# A nanobody at the surface of a horseshoe crab DPF motif protein

The surface covered by this nanobody was built largely from strands and the loops between them, with a patch of leucines and phenylalanines bordered by acidic side chains. It belonged to cysteine-rich DPF motif domain-containing protein 1-like isoform X1, from Limulus polyphemus. Every structure and binding effect described here was computed, not measured.

Target sequence: MEQATGDENNDENCCRKFTCYMCGMTETFHYFGKRPPFLKSILFLEDVYLAKDPFSPAGEGIFLLLGGHCSLCKNIVCQAEECSIYFSKRFCLSCAKDNSLQFPPELRKAIKMSST

Starting nanobody: EVQLVESGGGVVQPGGSLRLSCAASGSLLSLNDVAWYRQAPGKQRELVALIYPGGATYSADSVKGRFTISRVNAKDTVYLQMNSLRPEDTALYYCYMRRLRRRGIEDYWGQGTLVTVSS

Modelled complex:
């Protein structure tokens, strides 16, 4: 007889922590990947961290995108403008600054306005 | 300061179409979770559609197949294409942006644009 209660403890203890490399923001995430099964109309082009929206009136179906991995340094970064940008892929602001001329002008402006 | 401005609302016949637009100042829509909500008289505000950075989208069951949210990066504008409109779609439609910051989540709402579907 297997003890299948470990999943219950994992859910309650929540080993699923998202910590942003750039700002240290830490949140519980509920899904990591491209195709969340509970959001059937959603397909992400890269792996993302999703969290339940604590302020949403609906129970299911709306999730906050916390962030993902920088495509260059692979560190976990949140989607805050001072921490990362998205252009085809996610880039932490540090890597974006190092490669700023490869981004369109509107994103270069956002890169310069953050954390200078 | 961040400001959202909706446009494109109006009066339309059942079965007709409208395209709503949302533009922002003070932040980029392309970097944030953006949604359309609506509120009919006497009802609670409800989610209609949501778009994430990178283009993944969600639509509420009540409008699935009829409404499409999209974004044009060059204009930093989010749209709601509403087709096959029905009288029950009559509502004030709001653009909403959820902006993640180091200090937490900031919610921004536009002023709303009125859509009236009447025969």
């Amino acid at each position: 007889m297997e003890q299948a209660t470990g999943d219950e403890n994992n859910d309650e203890n929540c080993c699923r922590k998202f910590t942003c490399y750039m700002c240290g923001m830490t949140e519980t995430f509920h899904y990591f990947g491209k195709r969340p099964p509970f959001l059937k109309s959603i397909l992400f082009l890269e792996d993302v961290y999703l969290a339940k929206d604590p302020f949403s009136p609906a129970g299911e179906g709306i999730f906050l995108l916390l962030g993902g991995h920088c495509s260059l340094c692979k560190n976990i970064v949140c989607q805050a403008e001072e921490c990362s940008i998205y252009f085809s892929k996610r880039f932490c602001l540090s890597c974006a600054k190092d490669n700023s001329l490869q981004f369109p002008p509107e994103l270069r402006k956002a890169i310069k306005m953050s954390s200078t | 300061e961040v400001q959202l401005v909706e446009s494109g609302g109006g009066v339309v016949q059942p079965g007709g179409s409208l395209r709503l637009s949302c533009a922002a100042s003070g932040s980029l829509l392309s970097l944030n979770d953006v949604a359309w909500y609506r509120q009919a008289p006497g009802k609670q505000r409800e989610l209609v559609a949501l778009i994430y950075p990178g283009g993944a989208t969600y639509s509420a069951d009540s409008v699935k197949g009829r409404f499409t949210i999209s974004r044009v990066n060059a204009k930093d504008t989010v749209y709601l294409q509403m087709n096959s409109l029905r009288p029950e779609d009559t509502a004030l439609y709001y653009c909403y942006m959820r902006r993640l910051r180091r200090r937490g989540i900031e919610d921004y709402w536009g002023q709303g644009t009125l859509v009236t579907v009447s025969s």

Residues are numbered sequentially along each chain, not by an antibody scheme, and mutations always refer to the binder. Each mutant was made from, and compared with, the incumbent, the best design up to that point.

## CDR2 and CDR3 around the hydrophobic patch

Carrying P53V, G54E, T57S and R101F, the nanobody was probably a much weaker binder than the starting design. In CDR2, P53 had rested on target L65 and Y86, while G54 and T57 only grazed the surface. In CDR3, R101 had formed a salt bridge with target E82, which phenylalanine cannot do. Replacing both a proline and a glycine may also have reshaped CDR2, but the mutant had no reliable pose in which to check.

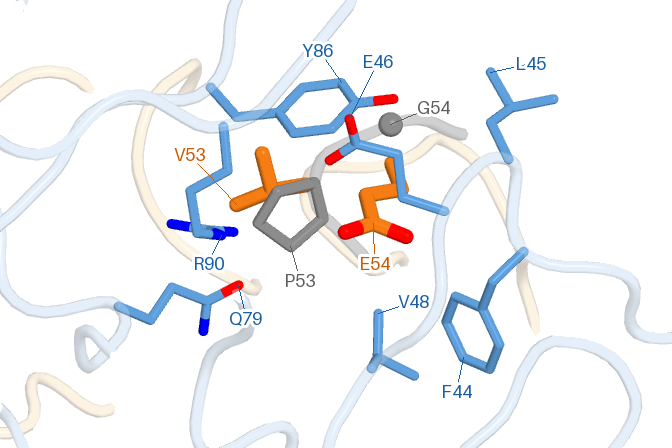
G54E and P53V near target F44, L45 and Y86, with old side chains in gray, new ones in orange and target residues in blue. These views use one predicted model apiece and draw its polar contacts as dashes; the text goes by what most predictions agree on, which may be fewer bonds.

In our computational screen, P53V, Y58E, R98K and R102Y together were predicted to weaken binding greatly. Binder Y58 had lain against target L39, R98 had paired with target D53 and leaned on L64, and R102 had touched target C23 while its backbone hydrogen-bonded to E82. A glutamate would be a poor partner for L39, though with four mutations and no dependable pose, no single cause could be assigned.

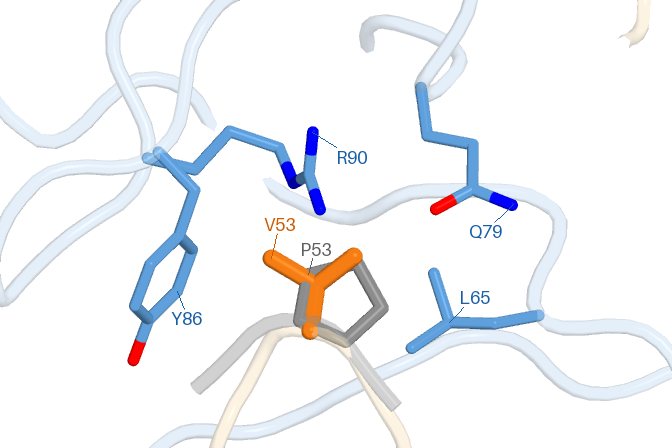
P53V, laid onto the earlier design's pose, beside target L65, Q79 and Y86.

L31V, Y52N, G54D and L100D on the target: probable severe impairment. The mutant could not be placed with confidence. Binder L31 had contacted target E81, I85, Y86 and L107, Y52 had covered target F44, F63 and L65, and L100 had nestled among target M25, L66, C78 and Q79. All three were shortened, and the loss of nonpolar contact, with a charge placed in a greasy site at position 100, was a plausible explanation.

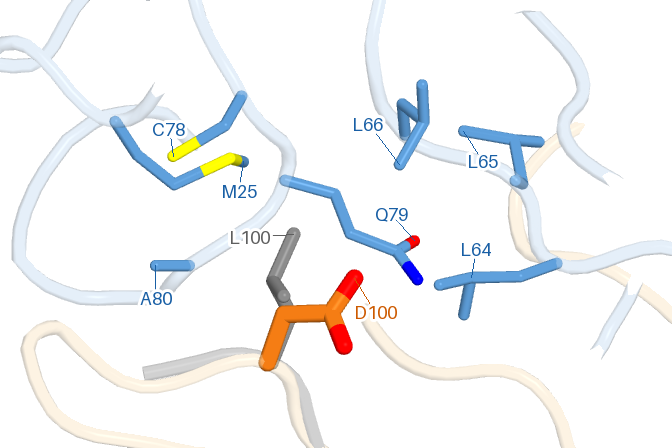
L100D, laid onto the earlier design's pose, among target M25, L66, C78 and Q79.

## The aromatic patch and the acidic edge

For L28K, predicted binding to the target was lower. This CDR1 leucine had sat at the fringe, near target E81, E106, L107 and A110. Despite the nearby acids, the lysine formed no salt bridge, only a hydrogen bond from its backbone to E81. Binder R102 gained a hydrogen bond to the backbone of target C23, but binder L31 came away from target Y86, which may have cost more.

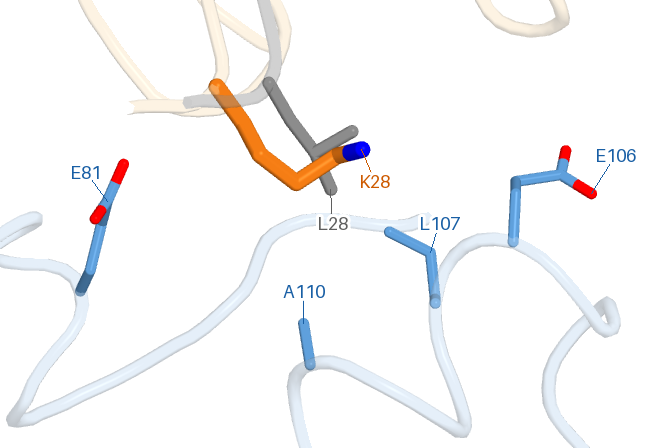
L28K near target E81, E106, L107 and A110.

Applied to this binder, Y52F was predicted to be highly detrimental to binding, and no trustworthy pose emerged. Besides covering target F44, F63 and L65, this CDR2 tyrosine had hydrogen-bonded to the backbone of F63. Phenylalanine keeps the ring and lacks only the hydroxyl, so that bond probably helped fix the ring in place on an otherwise oily surface.

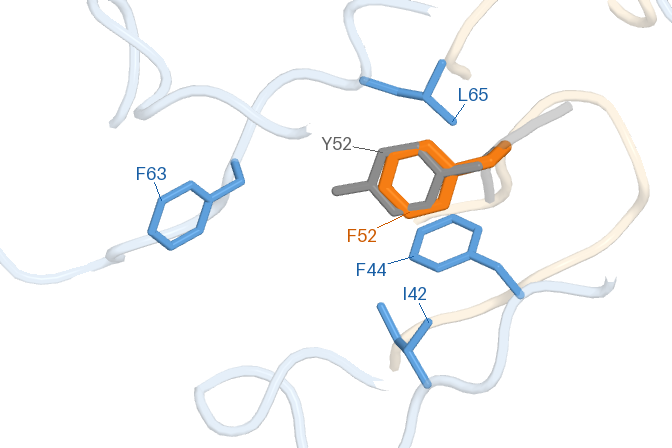
Y52F beside target I42, F44, F63 and L65.

Here is what L31Q, R98L, R101Y and G104S did to this binder: they raised its predicted affinity. L98 gave up the salt bridge to target D53 but lay against D53, F55 and L64, while binder D33 and L100 also reached L64 and binder L50 reached target I62. Q31 and Y101 touched the target only lightly, and S104, like the glycine, made no lasting contact.

The salt bridge to target E82 disappeared, as did the hydrogen bonds from binder S27 and N32 to target E81 and the contact of binder P53 with target Y86. Better nonpolar packing may have outweighed these losses, though no one mutation could be credited. All four were carried forward in the new incumbent.

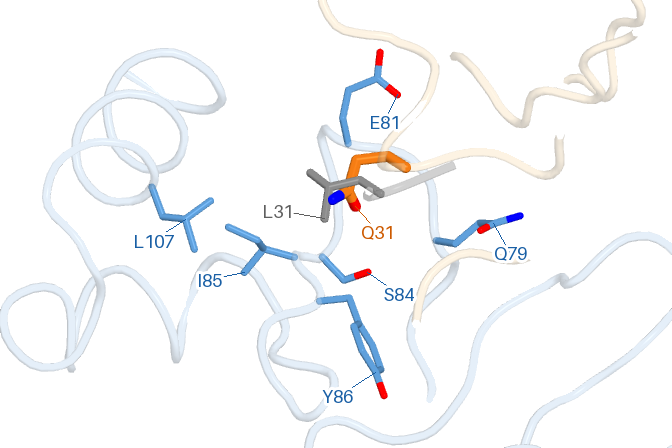
L31Q among target Q79, E81, I85 and Y86.

## CDR3 and its neighbouring loops

Carrying L100I, the nanobody was probably a far weaker binder than the incumbent, with no convincing pose. L100 had fitted among target M25, L64, L66, Q79 and A80. Isoleucine is just as large and similarly hydrophobic but branches closer to the backbone, which suggested that this site depended on shape as well as greasiness.

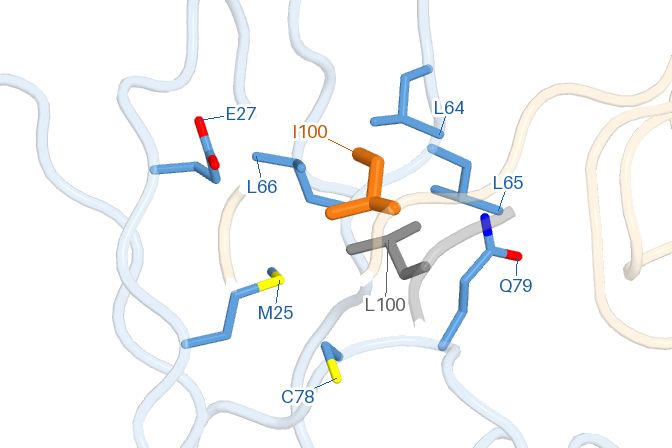
L100I, laid onto the earlier design's pose, among target M25, L64, L66 and Q79.

In our computational screen, E106V was predicted to weaken binding sharply. Binder E106 had only brushed target F55, yet the mutant could not be placed reliably. The contacts did not explain this, although an effect on the conformation of CDR3 was possible.

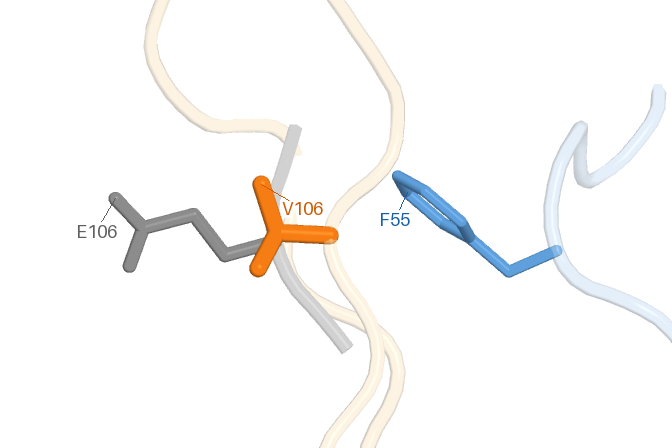
E106V, laid onto the earlier design's pose, near target F55.

Q31L, L98R, I105A and E106D on the target: probable impairment. L31 and R98 recovered their original contacts, including the salt bridge to target D53, and binder S27 and N32 again bonded to target E81. However, binder I105 had lain on target E27, F55 and L64, and alanine reached none of them. D106 was also out of contact, and binder D33, L50 and Y58 lost packing on target L64, I62 and I42, respectively. The restored bonds apparently did not make up for the thinner hydrophobic contact.

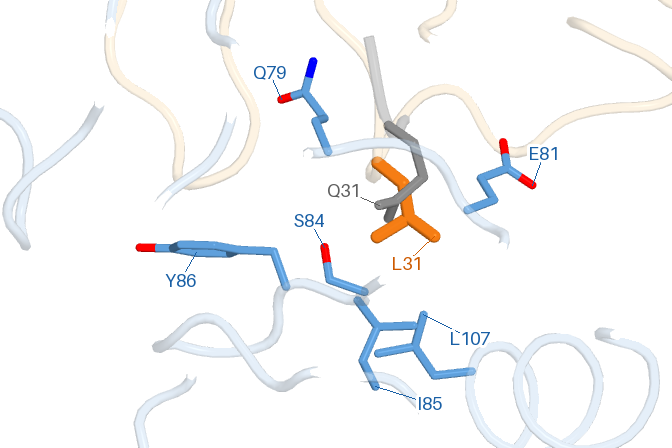
Q31L beside target E81, I85, Y86 and L107.

For P53I, L100Y, R102Y and D107M, predicted binding was much lower, and the nanobody adopted a different pose. Y100 left the site around target M25 and L66 for S71 and L72. Binder D107 had touched target F55, whereas M107 met target F87, F91, Q102 and F103. Neither I53 nor Y102 held a steady contact. Tyrosine may have been too bulky for the leucine's site, and the new contacts belonged to another arrangement altogether.

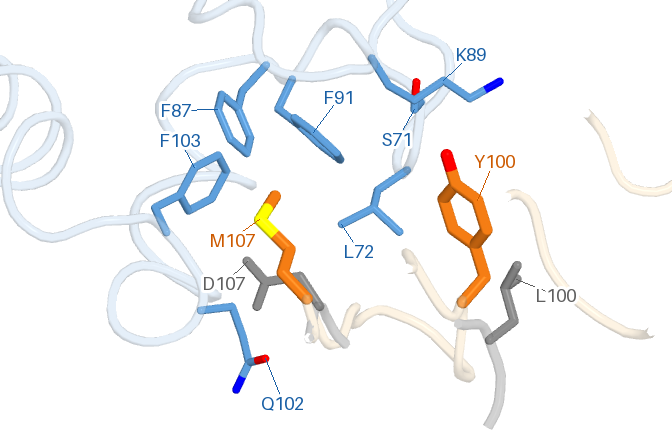
L100Y and D107M, with the old binder laid onto the new pose, near target S71, L72, F87, F91 and F103.

Applied to the current incumbent, Y52F was predicted to be strongly detrimental, again leaving no reliable pose. Here the tyrosine had touched target I42 as well as F44, F63 and L65, and had kept its bond to the F63 backbone. The same result in a second background strengthened the inference that the hydroxyl mattered.

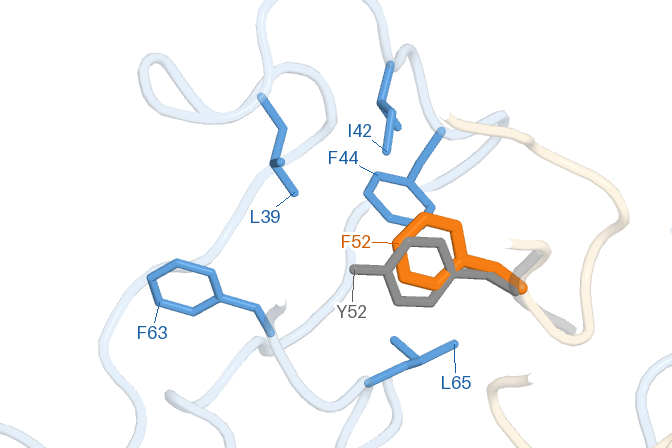
Y52F, laid onto the earlier design's pose, beside target I42, F44, F63 and L65.

Here is what R103W did to this binder: it greatly lowered the predicted affinity. The CDR3 arginine had lain along target C23 and M25 and hydrogen-bonded to the C23 backbone. A rigid indole might not reproduce the reach of that flexible chain and its polar tip, but no credible pose was available to show this.

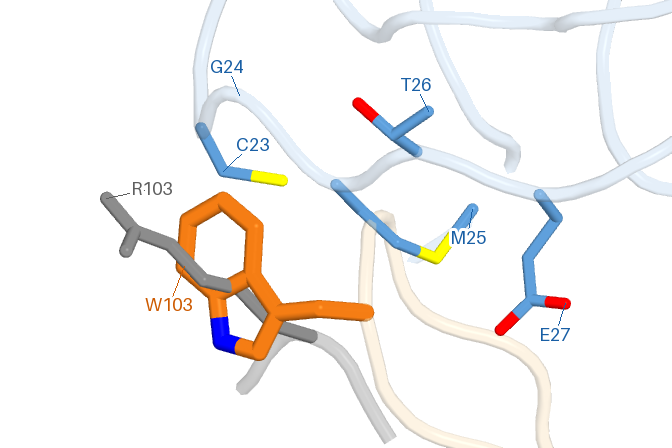
R103W, laid onto the earlier design's pose, near target C23, G24 and M25.

Carrying L98R, Y101R, I105T and E106D, the nanobody was probably about as strong a binder as the incumbent, which was retained. The arginines restored salt bridges to target D53 and E82, and binder Q31 and P53 settled against target Y86. In exchange, positions 98, 105 and 106 all left target F55, T105 only skimmed target L64, and binder D33, L50 and Y58 lost packing. The gains and losses seemed to cancel, so arginine at 98 was workable in some combinations.

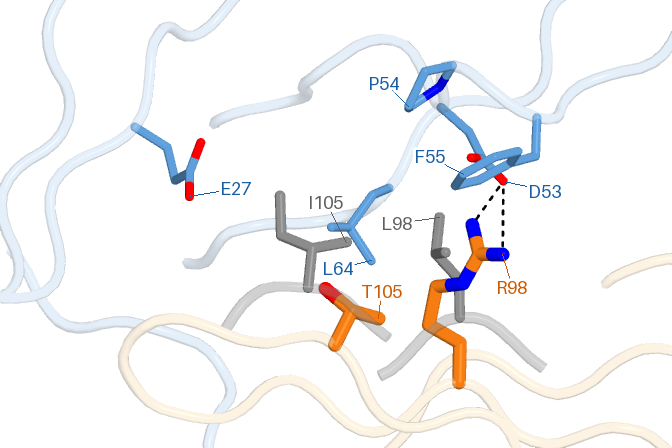
L98R and I105T near target D53, F55 and L64.

In our computational screen, L28R, Q31L, G54P and L98R were predicted to weaken binding. R28 stayed at the fringe without a salt bridge, and L31 rested only on target E81. P54 added contacts with target F44, L65 and Y86, while R98 exchanged target F55 for the salt bridge to D53. Binder D33, L50 and Y52 lost packing on target L64, I62 and I42, respectively. Both mutants containing Q31L had now fallen behind, though neither isolated it.

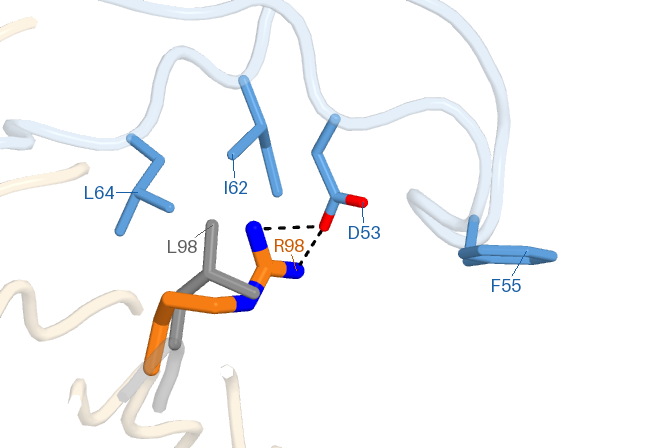
L98R beside target D53, F55, I62 and L64.

## The loops facing target I42 and Y86

T57Y on the target: probable improvement. This CDR2 threonine had been in slight contact with target S41 and I42, and the tyrosine itself only grazed I42. Around it, binder P53 gained packing on target Q79 and Y86 and binder A56 on target I42, while binder D33 lost target L64 and Y58 lost I42. The benefit was therefore likely indirect, perhaps through a reseating of CDR2. T57Y was carried forward in the new incumbent.

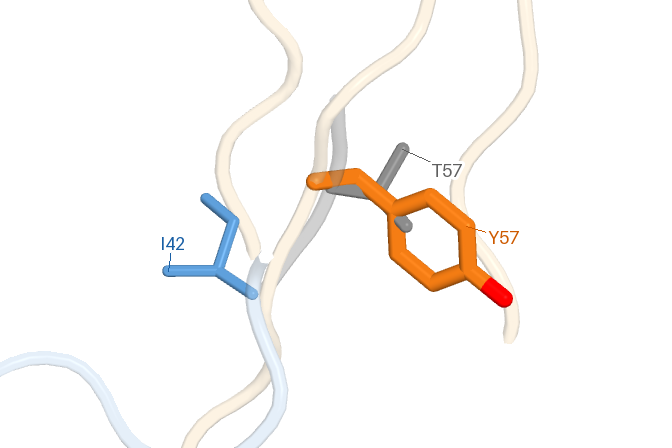
T57Y next to target I42.

For Q31Y, predicted binding to the target was far lower. In this incumbent, the CDR1 glutamine had lain against target I85 and Y86 and hydrogen-bonded to the Y86 backbone. Tyrosine lost these contacts and made only glancing ones with target Q79, E81 and A110. Binder P53 also left target Y86, and L100 left target Q79, suggesting that the ring fitted poorly and disturbed the neighbouring loops.

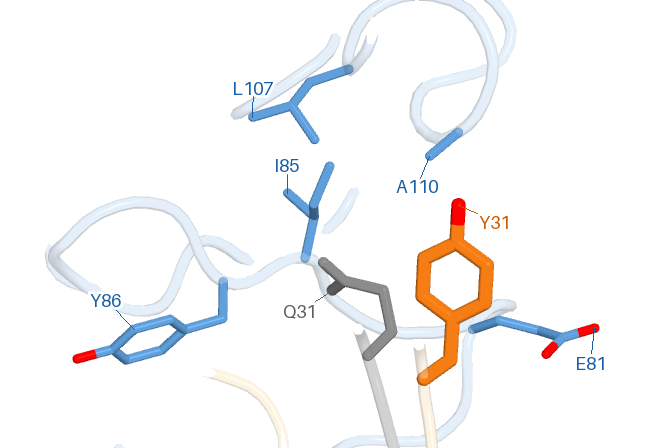
Q31Y near target E81, I85, Y86 and A110.

Applied to this binder, Y52H, P53E, Y96L and L100Y were predicted to be very detrimental, and yielded no dependable pose. Binder Y96 had been marginal, near target D53 and F55, but P53 had rested on target Q79 and Y86, and Y52 and L100 had each contacted several residues. Histidine is probably too short to duplicate the tyrosine's bond to target F63, and tyrosine may again have crowded position 100. Their separate effects could not be resolved.

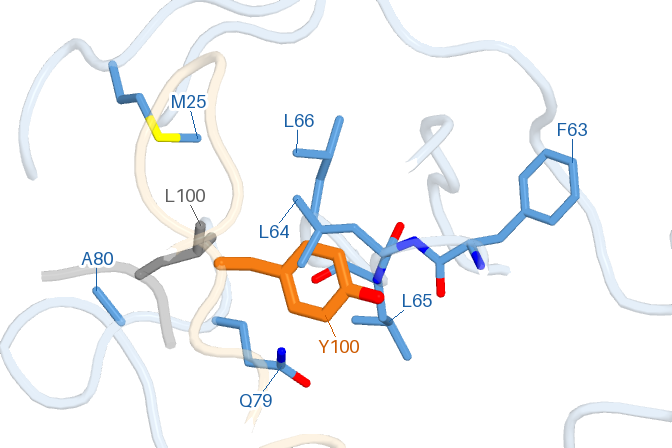
L100Y, laid onto the earlier design's pose, among target M25, L66, Q79 and A80.

## The interface as a whole

The best design carried L31Q, T57Y, R98L, R101Y and G104S. It was predicted to bind far better than the starting nanobody, with moderate confidence in the modelled interface.

Final nanobody: EVQLVESGGGVVQPGGSLRLSCAASGSLLSQNDVAWYRQAPGKQRELVALIYPGGAYYSADSVKGRFTISRVNAKDTVYLQMNSLRPEDTALYYCYMLRLYRRSIEDYWGQGTLVTVSS

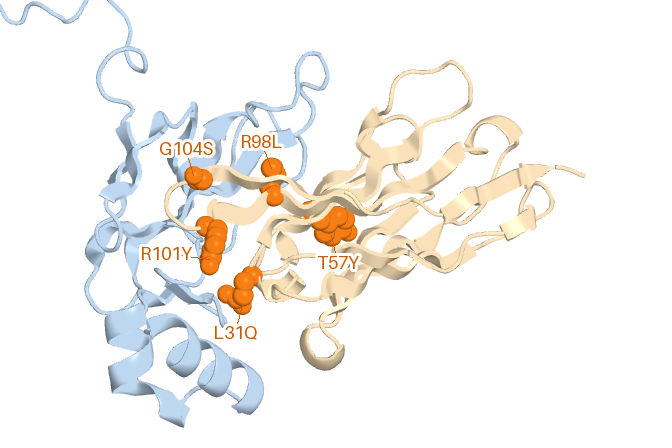
The whole final complex, with the target in pale blue, the binder in pale orange and side chains that differ from the start as orange spheres.

The predictions favored a binder that covered the hydrophobic patch and hydrogen-bonded to the target backbone around it. The clearest preferences were for tyrosine at binder position 52, on target I42, F44, F63 and L65, leucine at 100, against target M25 and L66, and arginine at 103, along target C23 and M25. Glutamine at 31 suited target I85 and Y86, and tyrosine at 57 helped despite little direct contact.

L98 and I105 covered target F55 and L64, although a more polar combination with two extra salt bridges did about as well. Binder D33, bonded to target Q79 and the L65 backbone, and R99, paired with target E81, were present in the best design but were never varied.

The predictions argued against even the conservative mutations Y52F and L100I, against bulky aromatics at binder positions 31 and 103, and against L28K and E106V at the fringe. Every mutant that replaced binder P53 also fared badly, though always alongside other mutations. Above all, they favored side chains of the right shape on the nonpolar surface, with polar groups placed to reach the target's backbone.